The target is a HicB-like antitoxin domain-containing protein from Lactobacillus, and the sequence shown may be one domain of it. The site is largely helical, with a short strand and some loop residues alongside. The binder is a 65-residue minibinder with three helices.

Target sequence: MVFVVYPAILDDSENEKEYYTVTFPDVTGAITDGNGEGEAMARGSEILGAFLYDLPKDQLPVPTDIEVVRRNNPDKLVVPIFADLEKARRETKPATVKKIRRYLVIWLIKLKKLELIFLKL

Starting binder: MSEKEKKIEELRKAAEELREFLKKLGLPNPEKITFYSLRRFSEPTLEKMNKKLGKVVEKAEKVAQ

Modelled complex:
Amino acid sequence: MVFVVYPAILDDSENEKEYYTVTFPDVTGAITDGNGEGEAMARGSEILGAFLYDLPKDQLPVPTDIEVVRRNNPDKLVVPIFADLEKARRETKPATVKKIRRYLVIWLIKLKKLELIFLKL
Amino acid sequence: MSEKEKKIEELRKAAEELREFLKKLGLPNPEKITFYSLRRFSEPTLEKMNKKLGKVVEKAEKVAQ
Repeated sequence: MVFVVYPAILDDSENEKEYYTVTFPDVTGAITDGNGEGEAMARGSEILGAFLYDLPKDQLPVPTDIEVVRRNNPDKLVVPIFADLEKARRETKPATVKKIRRYLVIWLIKLKKLELIFLKL
Repeated sequence: MSEKEKKIEELRKAAEELREFLKKLGLPNPEKITFYSLRRFSEPTLEKMNKKLGKVVEKAEKVAQ
């Protein structure tokens, strides 16, 4: 069993109250969101697994002390979030790859449209 | 401030919001985003990325009108 725990910052200051943007100081790019603490923490655990499942143990980031994170973020909710990396490794599926491909195609279409608009300006 | 100038400022703000969101995700600028840079994100996050780029396109269309 490979369980990891990282401090997470739950920030609703730019959202409706209790709608959190979730970030991890130790896992760059692991960002998600959730309505209420429960959804935020569940999605946070999912994104930790998605970011870390394919790393060898010696490449896992070292968690920052949660009290340091709290001192640096005094007006935000800071909580520990755990992930089961063995479960994440077993559950990564080809459907995830197909999903990402679809979003990338949409992204590229929008970039092309933006490029064409700028040529007309 | 003219109507055209207001539309340009709205476009600038939308582009900055997109850039800041991508920065928080550890992603490169929009032209360099690849399949492998996205594979770790949840569907709601990917949808939010696409919505923010869509907002930039929308504001750019309004400037071009």

All structures and changes in binding come from a computational model judging predicted interfaces, and none is measured. Each variant makes its replacements in the binder that is the running best.

## Variant 1

What happens with Leu22 to Asp and Leu25 to Tyr, both in helix 1?

Result: Computed binding goes down sharply, and no reliable pose emerges. Leu22 lay against target Trp107, while Leu25 had no stable contact. A charge probably suits that aromatic surface poorly, though neither replacement is tested alone. The starting design stays.

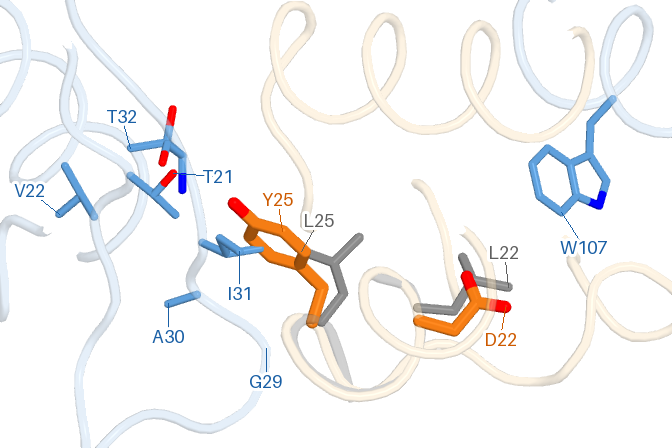
Leu22 to Asp and Leu25 to Tyr on the earlier pose near target Trp107, with old side chains gray, new ones orange and target residues blue. In every panel, a dashed line is a polar contact in that particular model; the text goes by what most predictions agree on, which may be fewer bonds.

## Variant 2

How do Tyr36 to His in helix 2 and Glu61 to Asp in helix 3 fare?

Result: The pair comes out ahead in the prediction and becomes the running best. Tyr36 had no consistent partner, whereas His36 hydrogen-bonds to target Thr32 and Glu46 and rests against Arg43. Asp61 still touches target Ile117 but loses the salt bridge to Lys113. The histidine's bonds could explain the gain, but its share cannot be separated.

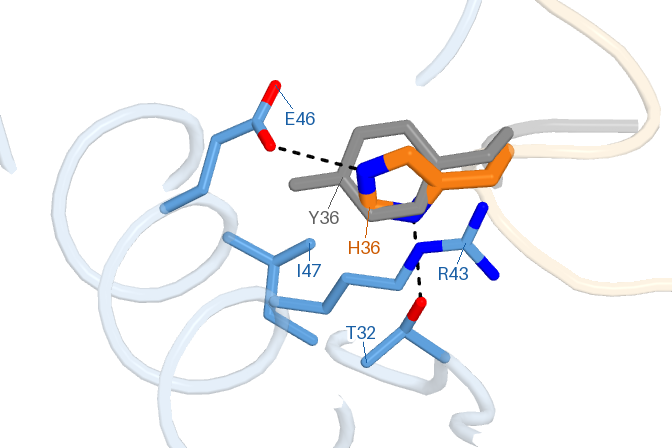
Tyr36 to His beside target Thr32, Arg43 and Glu46.

## Variant 3

Does Phe41 to Gln, in the loop after helix 2, matter?

Result: It is expected to enhance affinity and is carried forward. Both residues hydrogen-bond to target Lys99 through their backbone, and binder Phe35 gains contact with target Leu104. The local contacts do not explain the improvement.

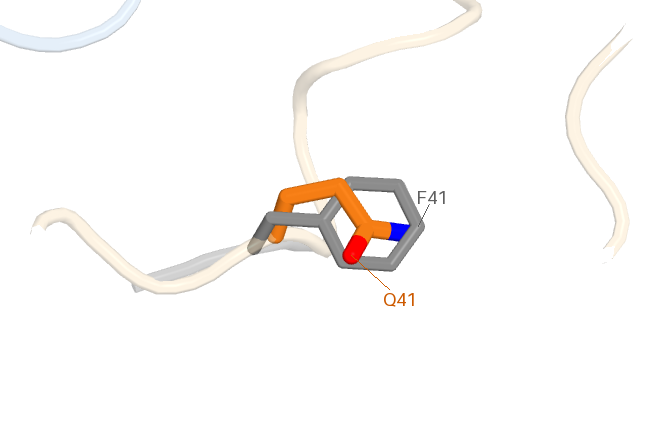
Phe41 to Gln, with no target residue close enough to draw.

## Variant 4

What about Leu18 to Ile in helix 1?

Result: This variant falls far behind in the prediction and is dropped. Leu18 touched target Trp107, and with isoleucine the binder cannot be placed reliably. Branching nearer the backbone may disturb the helix or its packing, even though the side chain stays hydrophobic.

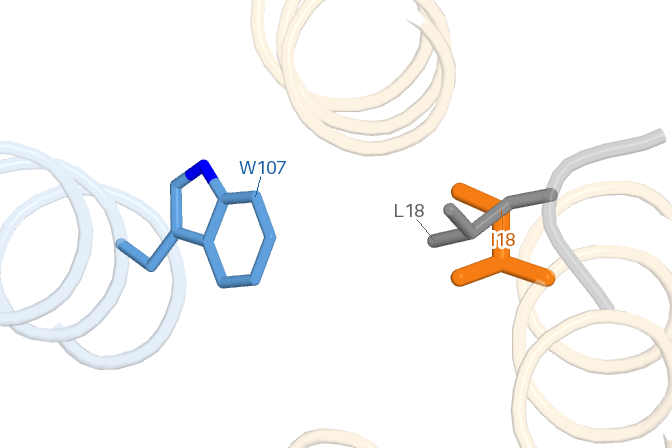
Leu18 to Ile beside target Trp107.

## Variant 5

What follows from Thr34 to Ser just before helix 2, Phe35 to Pro within it, and Leu53 to Asn in helix 3?

Result: Together they are expected to reduce affinity greatly, leaving no dependable pose, and are discarded. Thr34 lay along the target strand from Ile31 to Asp33. Phe35 made a backbone hydrogen bond with target Ile31 and nestled among hydrophobic residues, while Leu53 met target Trp107, Lys110 and Leu111. Proline cannot donate a backbone hydrogen bond and asparagine is polar, so several causes are plausible.

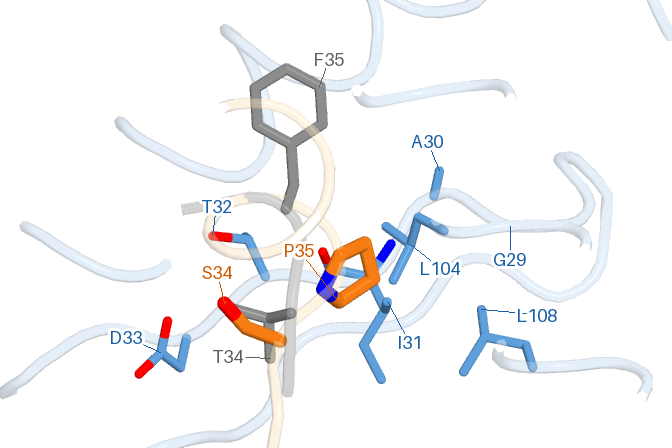
Thr34 to Ser and Phe35 to Pro on the earlier pose near target Ile31, Thr32 and Asp33.

## Variant 6

What does Leu53 to Lys do alone?

Result: Computed binding goes down steeply, with no trustworthy pose, so leucine stays. Lysine would bring a positive charge against target Trp107 and Leu111, next to the positive Lys110. This patch appears to prefer a nonpolar partner.

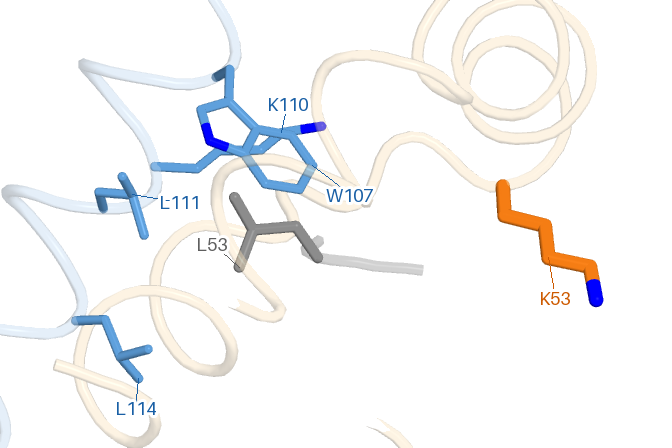
Leu53 to Lys on the earlier pose near target Trp107, Lys110 and Leu111.

## Variant 7

And Thr34 to Ser by itself?

Result: It comes out behind in the prediction and is not kept. Serine preserves the hydrogen bond to target Asp33 but no longer packs against that residue, and binder Phe35 loses target Leu104. Threonine's methyl group probably helps seat this segment.

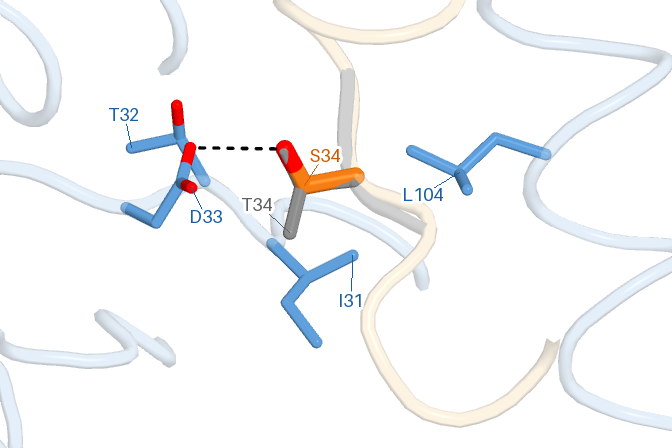
Thr34 to Ser beside target Ile31, Thr32 and Asp33.

## Variant 8

How does Glu43 to Leu in helix 3 compare?

Result: The replacement is expected to reduce affinity, so glutamate remains. Leucine still touches target Lys99 and Tyr103, but cannot make the salt bridge to Arg102 or the hydrogen bond to Tyr103. Binder Glu47 picks up a bond to that tyrosine, apparently without making up the loss.

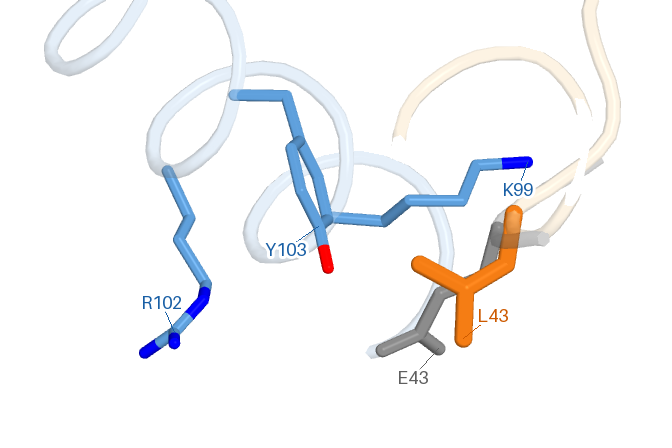
Glu43 to Leu beside target Lys99, Arg102 and Tyr103.

## Variant 9

What if Leu18 to Lys is combined with Glu43 to Ile and Glu47 to Ser?

Result: Computed binding goes down heavily, and the variant, lacking a credible pose, is set aside. It puts a charge where Leu18 met target Trp107 and removes both glutamates that touched target Tyr103. Any of these could contribute.

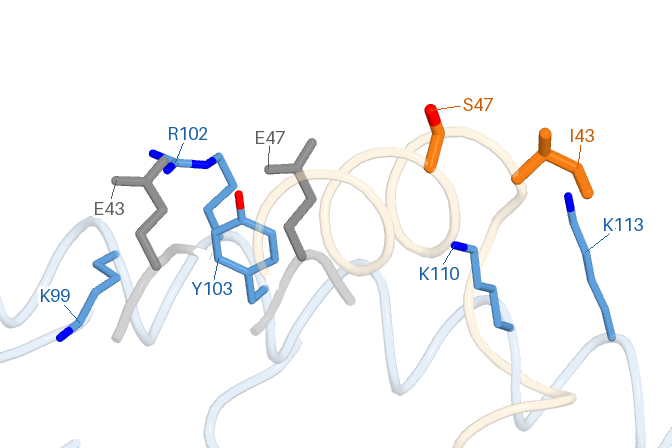
Glu43 to Ile and Glu47 to Ser on the earlier pose near target Lys99, Arg102 and Tyr103.

## Variant 10

What is the effect of Leu53 to Met?

Result: Computed binding goes up, giving a new running best. Methionine keeps leucine's contacts with target Trp107, Lys110 and Leu111 and also reaches Leu114. Binder Glu31 now touches target Leu111 too. A longer, flexible, uncharged side chain seems to fill this patch more fully.

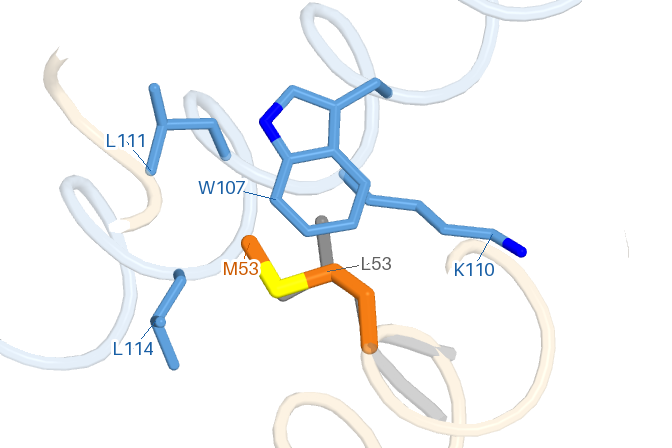
Leu53 to Met among target Trp107, Lys110, Leu111 and Leu114.

## Variant 11

Where do Leu11 to Gln in helix 1 and Glu43 to Gln lead?

Result: They come out far behind in the prediction, without a reliable pose, and are dropped. Leu11 offered a hydrophobic surface to target Phe118, and Glu43 a negative charge to target Arg102. Glutamine supplies neither, but which loss matters more is unresolved.

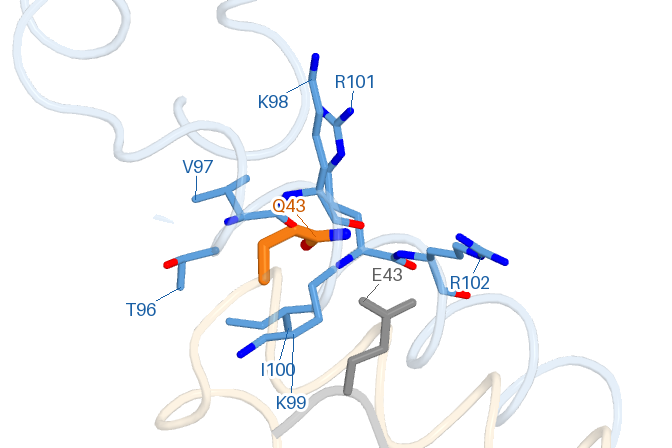
Glu43 to Gln on the earlier pose near target Lys99 and Arg102.

## Variant 12

How does Glu43 to Asp fare alongside Met53 to Leu?

Result: The pair is expected to reduce affinity considerably and is not adopted. The shorter Asp43 forms a salt bridge with target Lys99 but loses Arg102 and Tyr103. Leu53 gives up target Leu114, and binder Leu18 and Leu22 lose target Trp107. Undoing the methionine probably accounts for some of the decline, and aspartate's shorter reach may add to it.

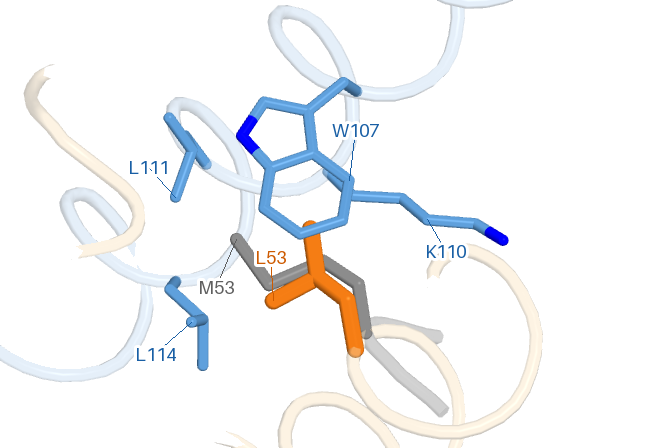
Met53 to Leu beside target Trp107, Leu111 and Leu114.

## Variant 13

What does Glu43 to Ile do on its own?

Result: Computed binding goes down a long way, and the running best stands. Isoleucine keeps target Lys99 but loses Arg102 and Tyr103. The pose shifts, taking binder Leu18 and Leu22 off target Trp107 and bringing binder Glu31 near the like-charged target Glu14. Glutamate's reach and charge may together help position the binder.

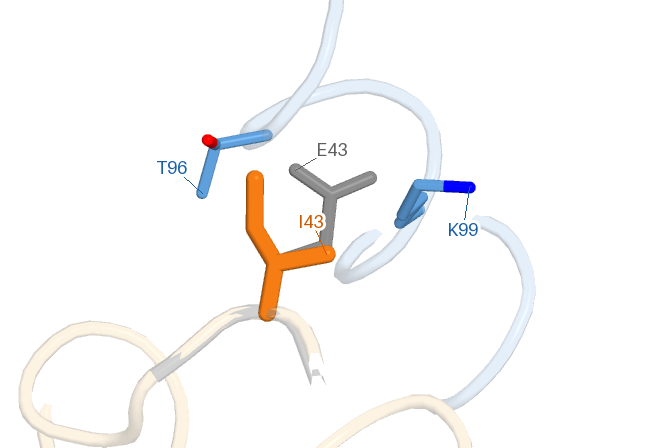
Glu43 to Ile in the new pose near target Thr96 and Lys99.

## Variant 14

What comes of Glu31 to Lys and Ile33 to Val in the first loop, with Ser37 to Thr in helix 2?

Result: The trio comes out ahead in the prediction and is carried forward. Glu31 rested on target Leu111, whereas Lys31 only grazes it and the acidic Glu14 and Glu115. Val33 retains target Trp107, and Thr37 brushes target Asp33, where serine had no lasting contact. Binder Leu38 and Asn50 gain side-chain packing with target Tyr103, although Glu43 loses its hydrogen bond there and Leu18 leaves Trp107. Better charge matching may help, but no single replacement can be credited.

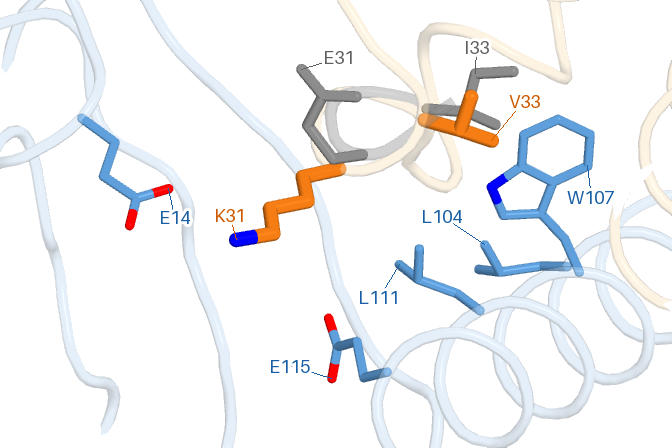
Glu31 to Lys and Ile33 to Val near target Glu14, Trp107, Leu111 and Glu115.

## Variant 15

What happens with Phe35 to Thr?

Result: This is expected to reduce affinity drastically, with no dependable pose, so phenylalanine stays. Its ring sat among target Ile47, Ala50, Phe51 and Ile100. Small, polar threonine probably leaves that hydrophobic pocket unfilled.

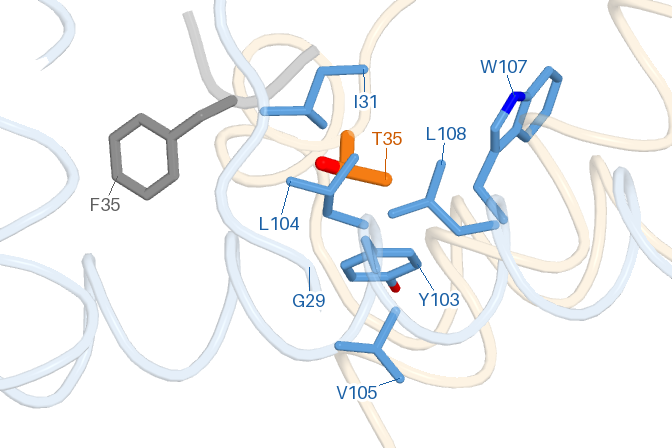
Phe35 to Thr on the earlier pose near target Ile31 and Leu104.

## Variant 16

What about Lys31 to Arg, Phe35 to Leu and Glu43 to Arg together?

Result: The combination lands far behind in the prediction, yields no reliable pose and is dropped. Arg31 keeps the charge at a lightly touching position. Leu35 offers the pocket less bulk, and Arg43 puts a positive charge where glutamate touched target Lys99. The latter two are plausible causes, though neither is isolated.

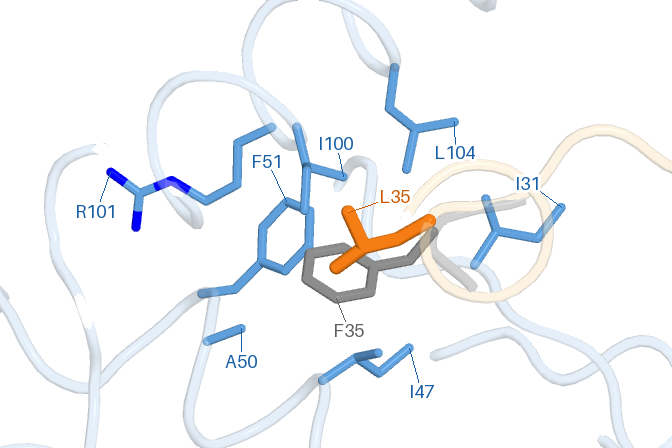
Phe35 to Leu on the earlier pose near target Ile47, Ala50, Phe51 and Ile100.

## What the target wants

The overall best is variant 14, which has a confidently modelled interface and comes out far ahead of the start in the prediction.

Final binder: MSEKEKKIEELRKAAEELREFLKKLGLPNPKKVTFHTLRRQSEPTLEKMNKKMGKVVEKADKVAQ

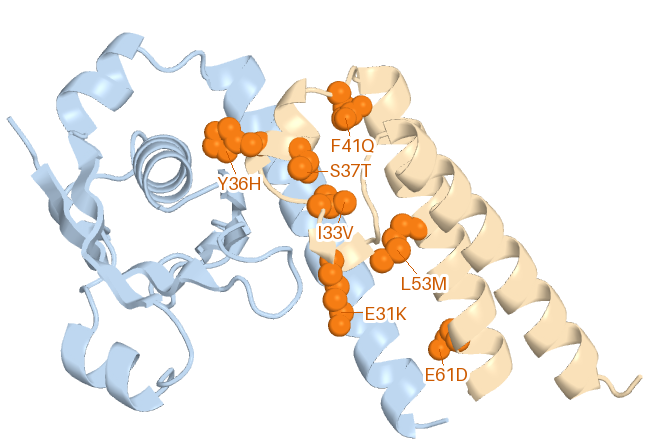
The final complex, with the target pale blue, the binder pale orange and side chains that differ from the start as orange spheres.

The predictions favor a large hydrophobic side chain, here phenylalanine, at binder position 35, and methionine at 53 to span target Trp107 through Leu114. Binder Leu22, Pro30, Val33 and Met49 also gather around Trp107, while Leu11 covers target Phe118.

Polar contacts complete the interface. Threonine is preferred to serine at binder position 34, along the target strand, and His36, introduced as one of a pair, bonds to target Thr32 and Glu46. Glutamate is favored at binder position 43, near the target's basic residues, although in the final model it only rests against Lys99. Glutamine beats phenylalanine at 41 for unclear reasons.

The predictions argue against a small polar residue at binder position 35, lysine at 53, and leucine or isoleucine at 43. They also favor Leu18 over isoleucine, even though it no longer touches the target in the final model.